# Substitutions in a minibinder against a Bacteroidota N-acetyltransferase

The target is an N-acetyltransferase from Bacteroidota, possibly one domain of the full protein.

Target sequence: MPNISPPRTPAEWEAYYHLRYAVLRQPWGQPEGSERAEDDAHPTTTHALLLGPDGQALGVGRLHPSADQQGQVRFMAVHPQAQGQGVGRQVLEYLEAAARQQGLTEIVLHARQLAVPFYERLGYAVVAPSHTLFGTVPHFLMRKDL

Starting binder: GPALSGPPFRESYRELRRTFDAYKATTDPGEAFRYRRRLARILEKMMERAARIGGSIDEFVRFHRADSKFMNFLLLQVLAN

All structures and binding outcomes here are computed predictions, not experimental measurements.

## Round 1: Asn81Tyr

Asn81Tyr, at the binder's C-terminus, is predicted to be very harmful, so the starting design remains the parent sequence. Asn81 hydrogen-bonds through its backbone to target Arg25, and also bonds to the backbone of target Phe75 and Met76. The variant cannot be placed reliably on the target. A bulky ring may be a poor replacement for a small amide that pairs with exposed backbone.

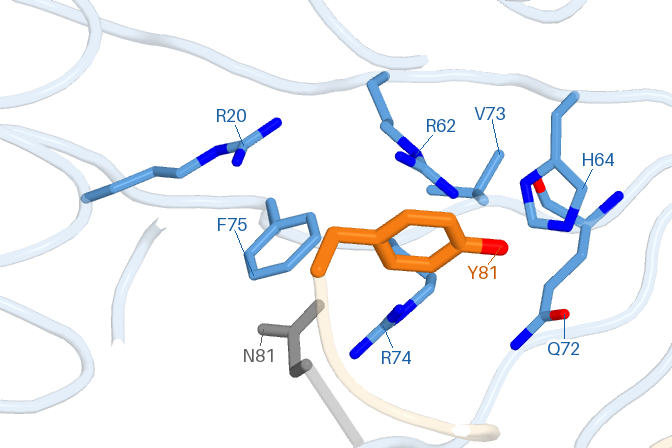
Asn81Tyr overlaid on the parent's pose, with the old side chain gray, the new one orange and target residues, including Arg74 and Phe75, blue. In every panel, a dashed line is a polar contact in that particular model; the description keeps to bonds found in a majority of the models.

## Round 2: Phe70Leu

With Phe70Leu in helix 4, predicted binding is improved, and the variant becomes the parent sequence. Neither side chain makes lasting contact with the target, although binder Arg36 gains a salt bridge to target Glu38. Any benefit is probably indirect, perhaps through the way the binder's helices settle together.

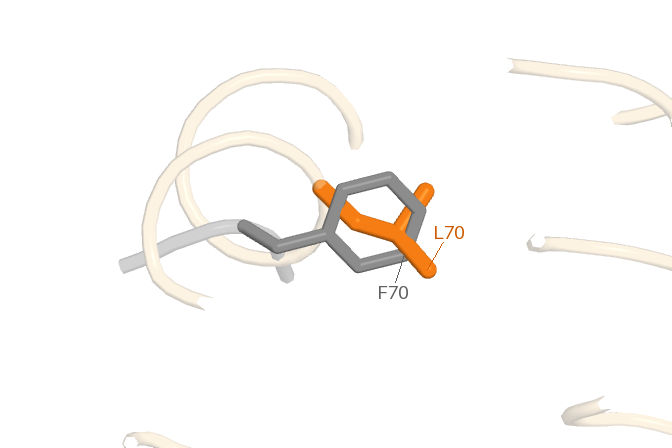
Phe70Leu, with the old binder overlaid on the new pose and no target residue near enough to draw.

## Round 3: Arg37Val, Asp58Ser and Gln77Trp

Predicted affinity falls sharply with Arg37Val, Asp58Ser and Gln77Trp, and the set is dropped. In the parent, Arg37 in helix 2 lies against target Ser66 and bonds to the backbone of Ala67. Asp58 in helix 3 hydrogen-bonds to target Thr132, and the backbone of Gln77 in helix 4 bonds to target Arg74. The variant has no dependable binding mode, and any of these changes could be responsible.

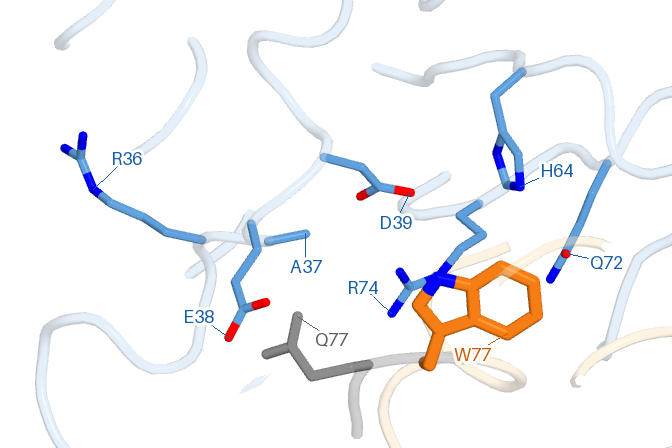
Gln77Trp overlaid on the parent's pose, near target Glu38, Asp39, Gln72 and Arg74.

## Round 4: Arg37Gly, Arg41Ala and Glu44Asp

Arg37Gly, Arg41Ala and Glu44Asp, all in helix 2, are together far inferior by the score and are discarded. Besides Arg37's contacts with target Ser66 and Ala67, the parent has Arg41 grazing Ala67 and Glu44 bonding to target Gln70 beside Leu141. No convincing complex emerges for the variant. Every side chain gets shorter and glycine tends to destabilize helices, so lost reach and a weaker helix are both plausible causes.

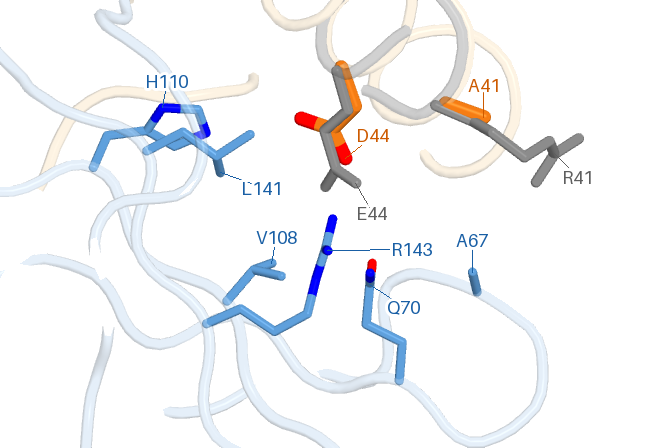
Glu44Asp and Arg41Ala overlaid on the parent's pose, near target Ala67, Gln70, His110 and Leu141.

## Round 5: Leu75Phe

Leu75Phe in helix 4 is predicted to strengthen binding and is carried forward. The leucine touches only target His131, whereas the phenylalanine also reaches target His110, Leu133 and His139. A broad aromatic ring seems well suited to this patch, where it can cover both histidine rings and an aliphatic side chain.

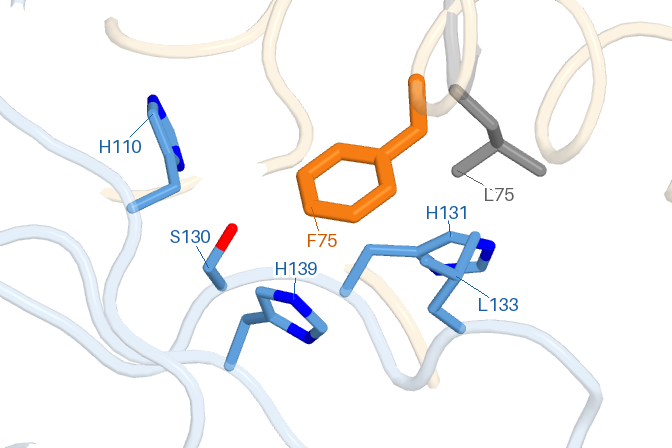
Leu75Phe among target His110, His131, Leu133 and His139.

## Round 6: Ser56Thr, Met71Phe and Gln77Val

Combining Ser56Thr, Met71Phe and Gln77Val is predicted to weaken binding greatly, so the parent stands. Ser56, in the loop before helix 3, rests against target Pro129. In helix 4, Met71 only brushes target His131, while Gln77 makes its backbone bond to target Arg74. The variant's position on the target is uncertain, and this round cannot separate the three effects.

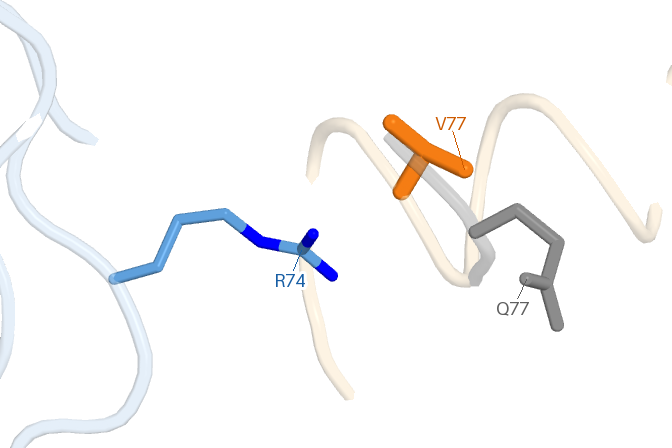
Gln77Val overlaid on the parent's pose beside target Arg74.

## Round 7: Gln77Val

Gln77Val alone is predicted to be very harmful and is not kept. It leaves no reliable complex, so it could account for round 6 by itself. Gln77 bonds to target Arg74 through its backbone, which valine could also do in principle. The contacts therefore do not explain the loss, but a β-branched residue may disfavor the helical geometry that presents this bond.

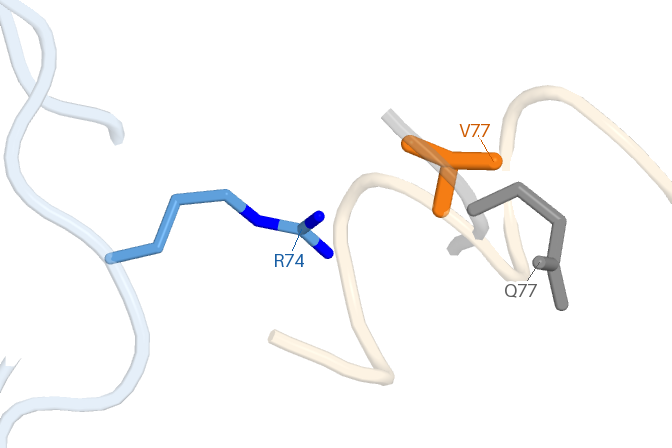
The single substitution Gln77Val overlaid on the parent's pose, with target Arg74.

## Round 8: Phe63Glu, Met71Phe and Gln77Val

With Phe63Glu, Met71Phe and Gln77Val, predicted binding is greatly reduced, and the parent is retained. Phe63 in helix 3 has no persistent target contact, and Met71 is marginal to target His131. Again the binder cannot be placed with confidence. Since Gln77Val does that unaided, we learn little about its companions except that they do not rescue it.

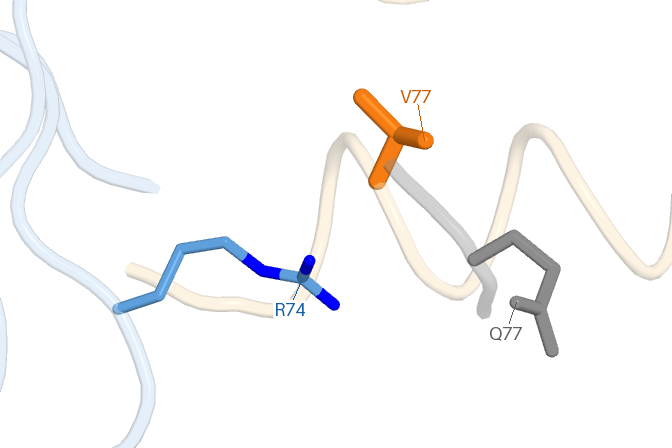
Gln77Val from this combination, overlaid on the parent's pose next to target Arg74.

## Round 9: Tyr23Glu, Arg37Ile and Asn72Asp

The variant carrying Tyr23Glu, Arg37Ile and Asn72Asp is much inferior by the score and is set aside. In the parent, Tyr23 in helix 1 hydrogen-bonds to target Glu38, Arg37 lies against target Ser66, and Asn72 in helix 4 bonds to target His131. No trustworthy arrangement replaces these contacts. Putting a carboxylate where tyrosine faces Glu38 could be repulsive, though that substitution is not tested alone.

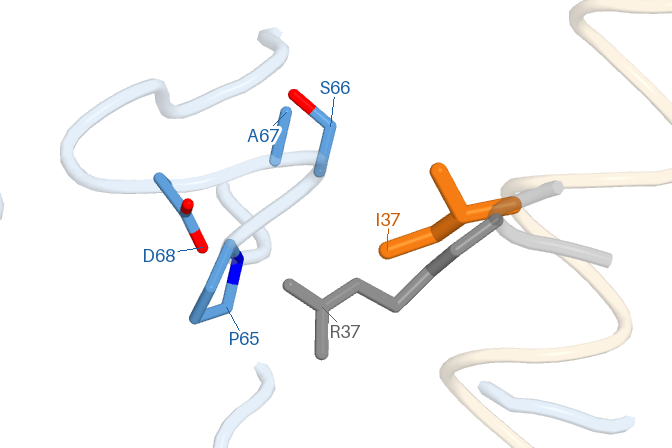
Arg37Ile near target Pro65, Ser66, Ala67 and Asp68.

## Round 10: Ile57Tyr, Val78Tyr and Ala80Gly

Ile57Tyr, Val78Tyr and Ala80Gly make predicted affinity fall steeply, and none is kept. Ile57 in helix 3 contacts target His131. Val78 in helix 4 and Ala80 in the terminal loop use their backbones to bond to target Gln72 and Arg74, respectively. The variant finds no well-defined placement, possibly because the tyrosines crowd the interface or glycine loosens the tail.

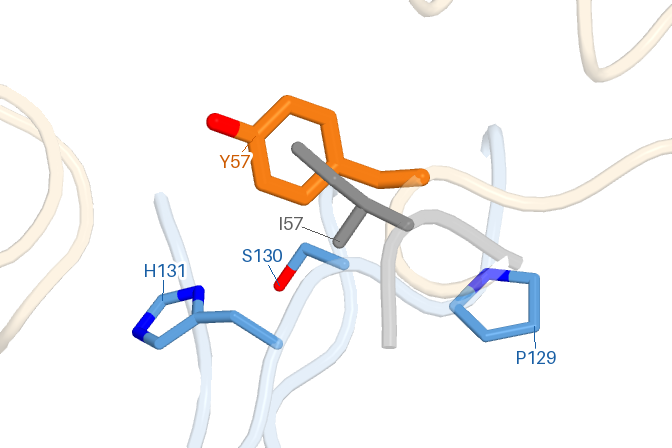
Ile57Tyr beside target Pro129, Ser130 and His131.

## Round 11: Met71Tyr, Phe75Leu and Leu79Phe

Three substitutions in helix 4, Met71Tyr, Phe75Leu and Leu79Phe, are predicted to be very harmful together, leaving the parent unchanged. Met71 is peripheral, but Phe75 covers the target's histidine patch, and Leu79 touches target His110 while its backbone bonds to Gln72. The modelled complex becomes unreliable. Earlier designs are placed on the target with Leu75, so the new rings at 71 and 79 probably contribute.

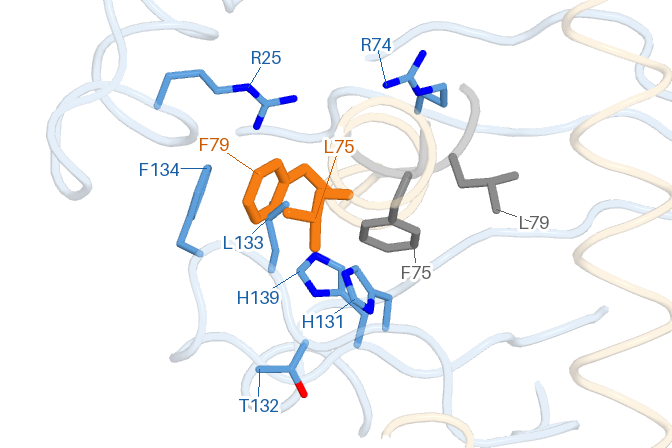
Leu79Phe and Phe75Leu overlaid on the parent's pose, near target Arg74, His131, Leu133 and His139.

## Round 12: Glu44Asp

On its own, Glu44Asp in helix 2 is predicted to weaken binding severely and is rejected. Glu44 hydrogen-bonds to target His110 and lies against both His110 and Leu141, while the aspartate variant has no credible binding mode. The charge is the same, so the missing methylene probably matters, for reach or for helix stability. This substitution may also explain round 4.

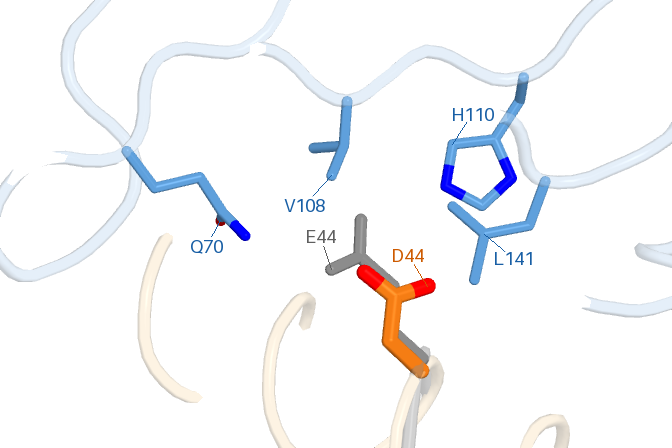
Glu44Asp overlaid on the parent's pose, near target Gln70, Val108, His110 and Leu141.

## Round 13: Glu44Asn, Ala51Ile and Ala80Ile

Predicted binding is sharply reduced by Glu44Asn, Ala51Ile and Ala80Ile, so these are dropped. Ala51 in helix 2 sits against target Ala128, and Ala80 makes its backbone bond to target Arg74. The variant cannot be positioned reliably. Asparagine, like aspartate, may be too short to take over Glu44's bond to target His110, but crowding by either isoleucine is also possible.

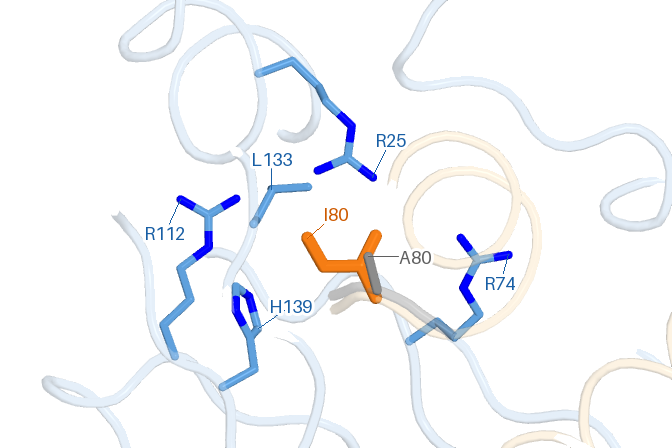
Ala80Ile near target Arg25, Arg74, Arg112, Leu133 and His139.

## Round 14: Ala32Lys

Ala32Lys in helix 2 is inferior by the score, and the parent stays. Alanine just grazes target Glu38, and lysine makes no stable target contact despite its complementary charge. Elsewhere, binder Phe33 and Arg37 gain contact with target Pro65, but Glu44 loses His110 and Glu48 loses Leu141. Helix 2 seems to shift at the expense of useful contacts.

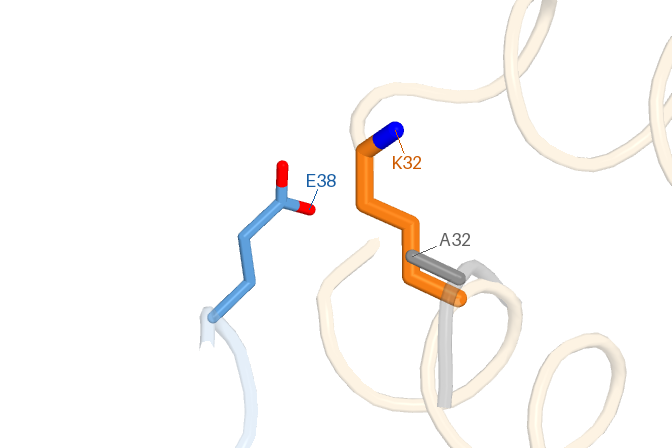
Ala32Lys beside target Glu38.

## Round 15: Ser12Ala, Ala32Arg and Ser56Thr

Ser12Ala, Ala32Arg and Ser56Thr are together predicted to be helpful, and all three enter the parent sequence. Position 12 in helix 1 stays clear of the target, and Thr56 meets target Pro129 as serine did. Arg32 lies along target Glu38 and forms a salt bridge with it, while binder Phe33 gains target His64. Arginine's broad guanidinium may engage Glu38 where lysine does not, but the gain belongs to the set as a whole.

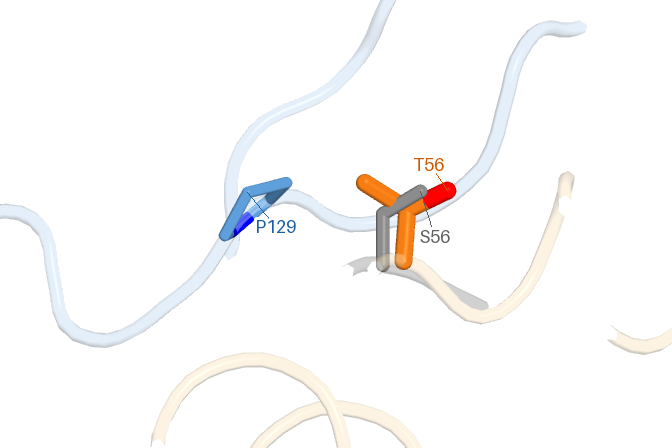
Ser56Thr beside target Pro129.

## Round 16: Phe33Thr, Asp58Glu and Phe75Leu

Predicted affinity falls a long way with Phe33Thr, Asp58Glu and Phe75Leu, and the set is discarded. In helix 2, Thr33 keeps target His42 but loses the phenylalanine's contacts with Asp39 and His64. Glu58 retains the bonds to target Thr132 but loses His131. Either residue at binder position 75 touches only His131 here. Binder Leu76 also loses target Leu133. Reduced packing may outweigh new polar contacts, such as a salt bridge from binder Glu48 to target Arg143.

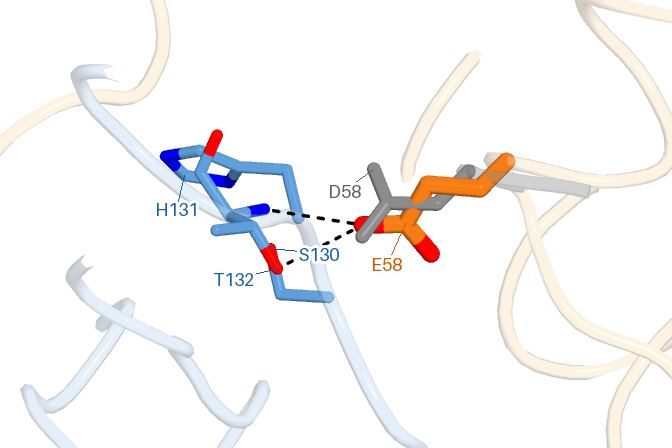
Asp58Glu near target Ser130, His131 and Thr132.

## Round 17: Asn81Tyr

In the current parent, Asn81Tyr is predicted to be harmful, though less so than in round 1, and is not adopted. Tyrosine keeps the backbone bond to target Arg25, contacts target Leu24 and Phe75, and hydrogen-bonds to target Arg112 and His139. However, asparagine's bonds to the backbone of target Phe75 and Met76 disappear, as does the bond from binder Val78 to target Gln72. The new contacts apparently do not repay those losses.

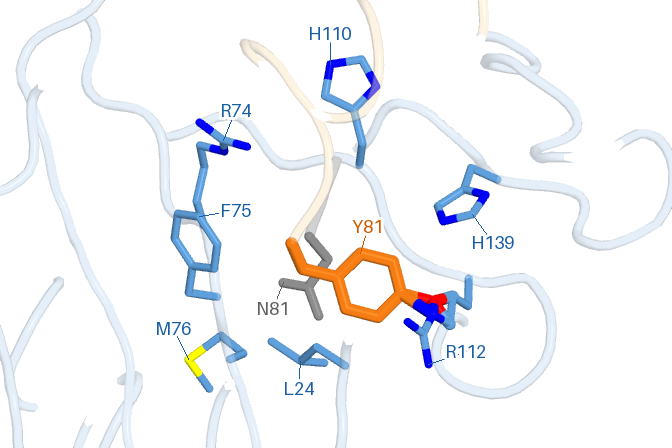
Asn81Tyr among target Leu24, Phe75, Met76, Arg112 and His139.

## Round 18: Arg41Lys, Asp58Ala and Leu79Pro

Arg41Lys, Asp58Ala and Leu79Pro are predicted to weaken binding greatly and are not carried forward. Arg41 only skims target Ser66 and Ala67, whereas Asp58 bonds to target Thr132 and Leu79 rests against target His110. The variant has no settled placement. Alanine cannot replace the carboxylate's hydrogen bonds, and proline may distort the end of helix 4, so either could be the cause.

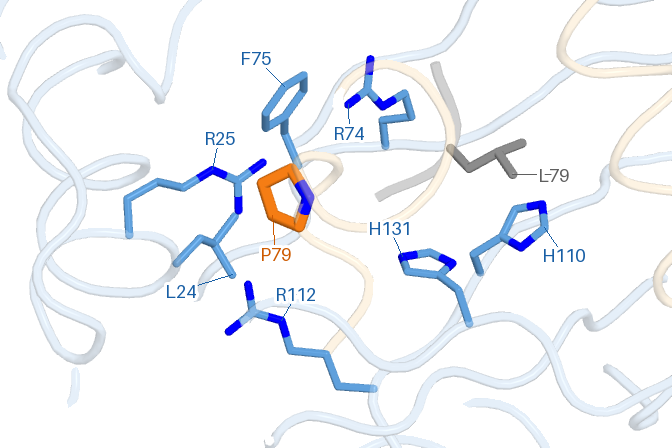
Leu79Pro overlaid on the parent's pose, near target Arg74, Phe75, His110 and His131.

## Round 19: Met47Arg

With Met47Arg in helix 2, predicted binding is greatly reduced, and the parent is kept. Methionine fits against target His110 and Ser130, while arginine yields no dependable complex. This spot probably suits a flexible, nonpolar side chain better than a larger one whose charge would be partly buried.

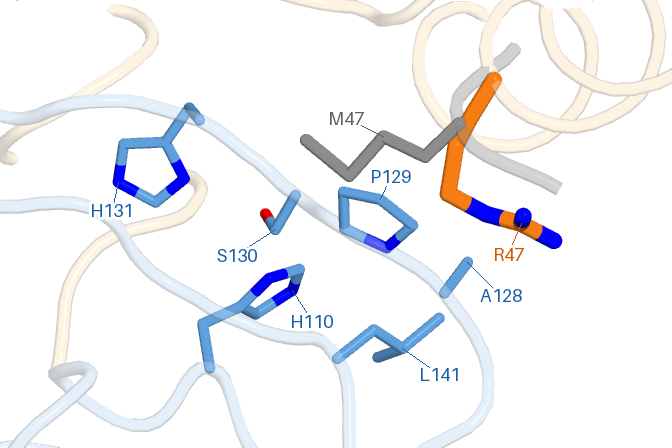
Met47Arg near target His110, Ser130, His131 and Leu141.

## The resulting design

The best design comes from round 15 and carries Ser12Ala, Ala32Arg, Ser56Thr, Phe70Leu and Leu75Phe. It is far superior to the start by the score, and its interface is predicted with confidence.

Final binder: GPALSGPPFREAYRELRRTFDAYKATTDPGERFRYRRRLARILEKMMERAARIGGTIDEFVRFHRADSKLMNFLFLQVLAN

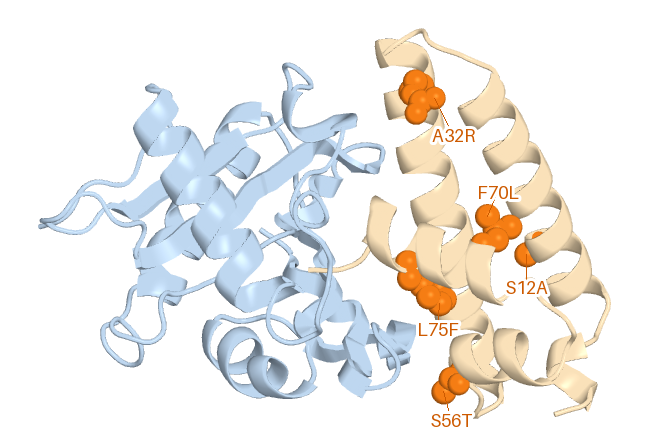
The whole final complex, with the target pale blue, the binder pale orange and side chains that differ from the start as orange spheres.

## What this target wants from a binder

On the target's strands around His110, His131 and Leu141, the predictions favor a full-length glutamate at binder position 44, methionine over arginine at 47, and phenylalanine over leucine at 75. Asp58 bonds to the neighboring target Thr132, though it is never varied alone.

At target Glu38 and Asp39, the favored design offers Arg32 and Arg36 for salt bridges, Tyr23 for a hydrogen bond and Phe33 for packing. Positive charge alone seems insufficient, since lysine at 32 is predicted to be harmful.

Binder residues 76 to 81 make backbone hydrogen bonds to target Arg25, Gln72 and Arg74, with Leu76 and Leu79 adding nonpolar contact. Here the predictions favor keeping Gln77 and the small terminal amide of Asn81.

The clearest things to avoid, each predicted to be harmful alone, are shortening Glu44 to aspartate, arginine at 47, lysine at 32, valine at 77 and tyrosine at 81.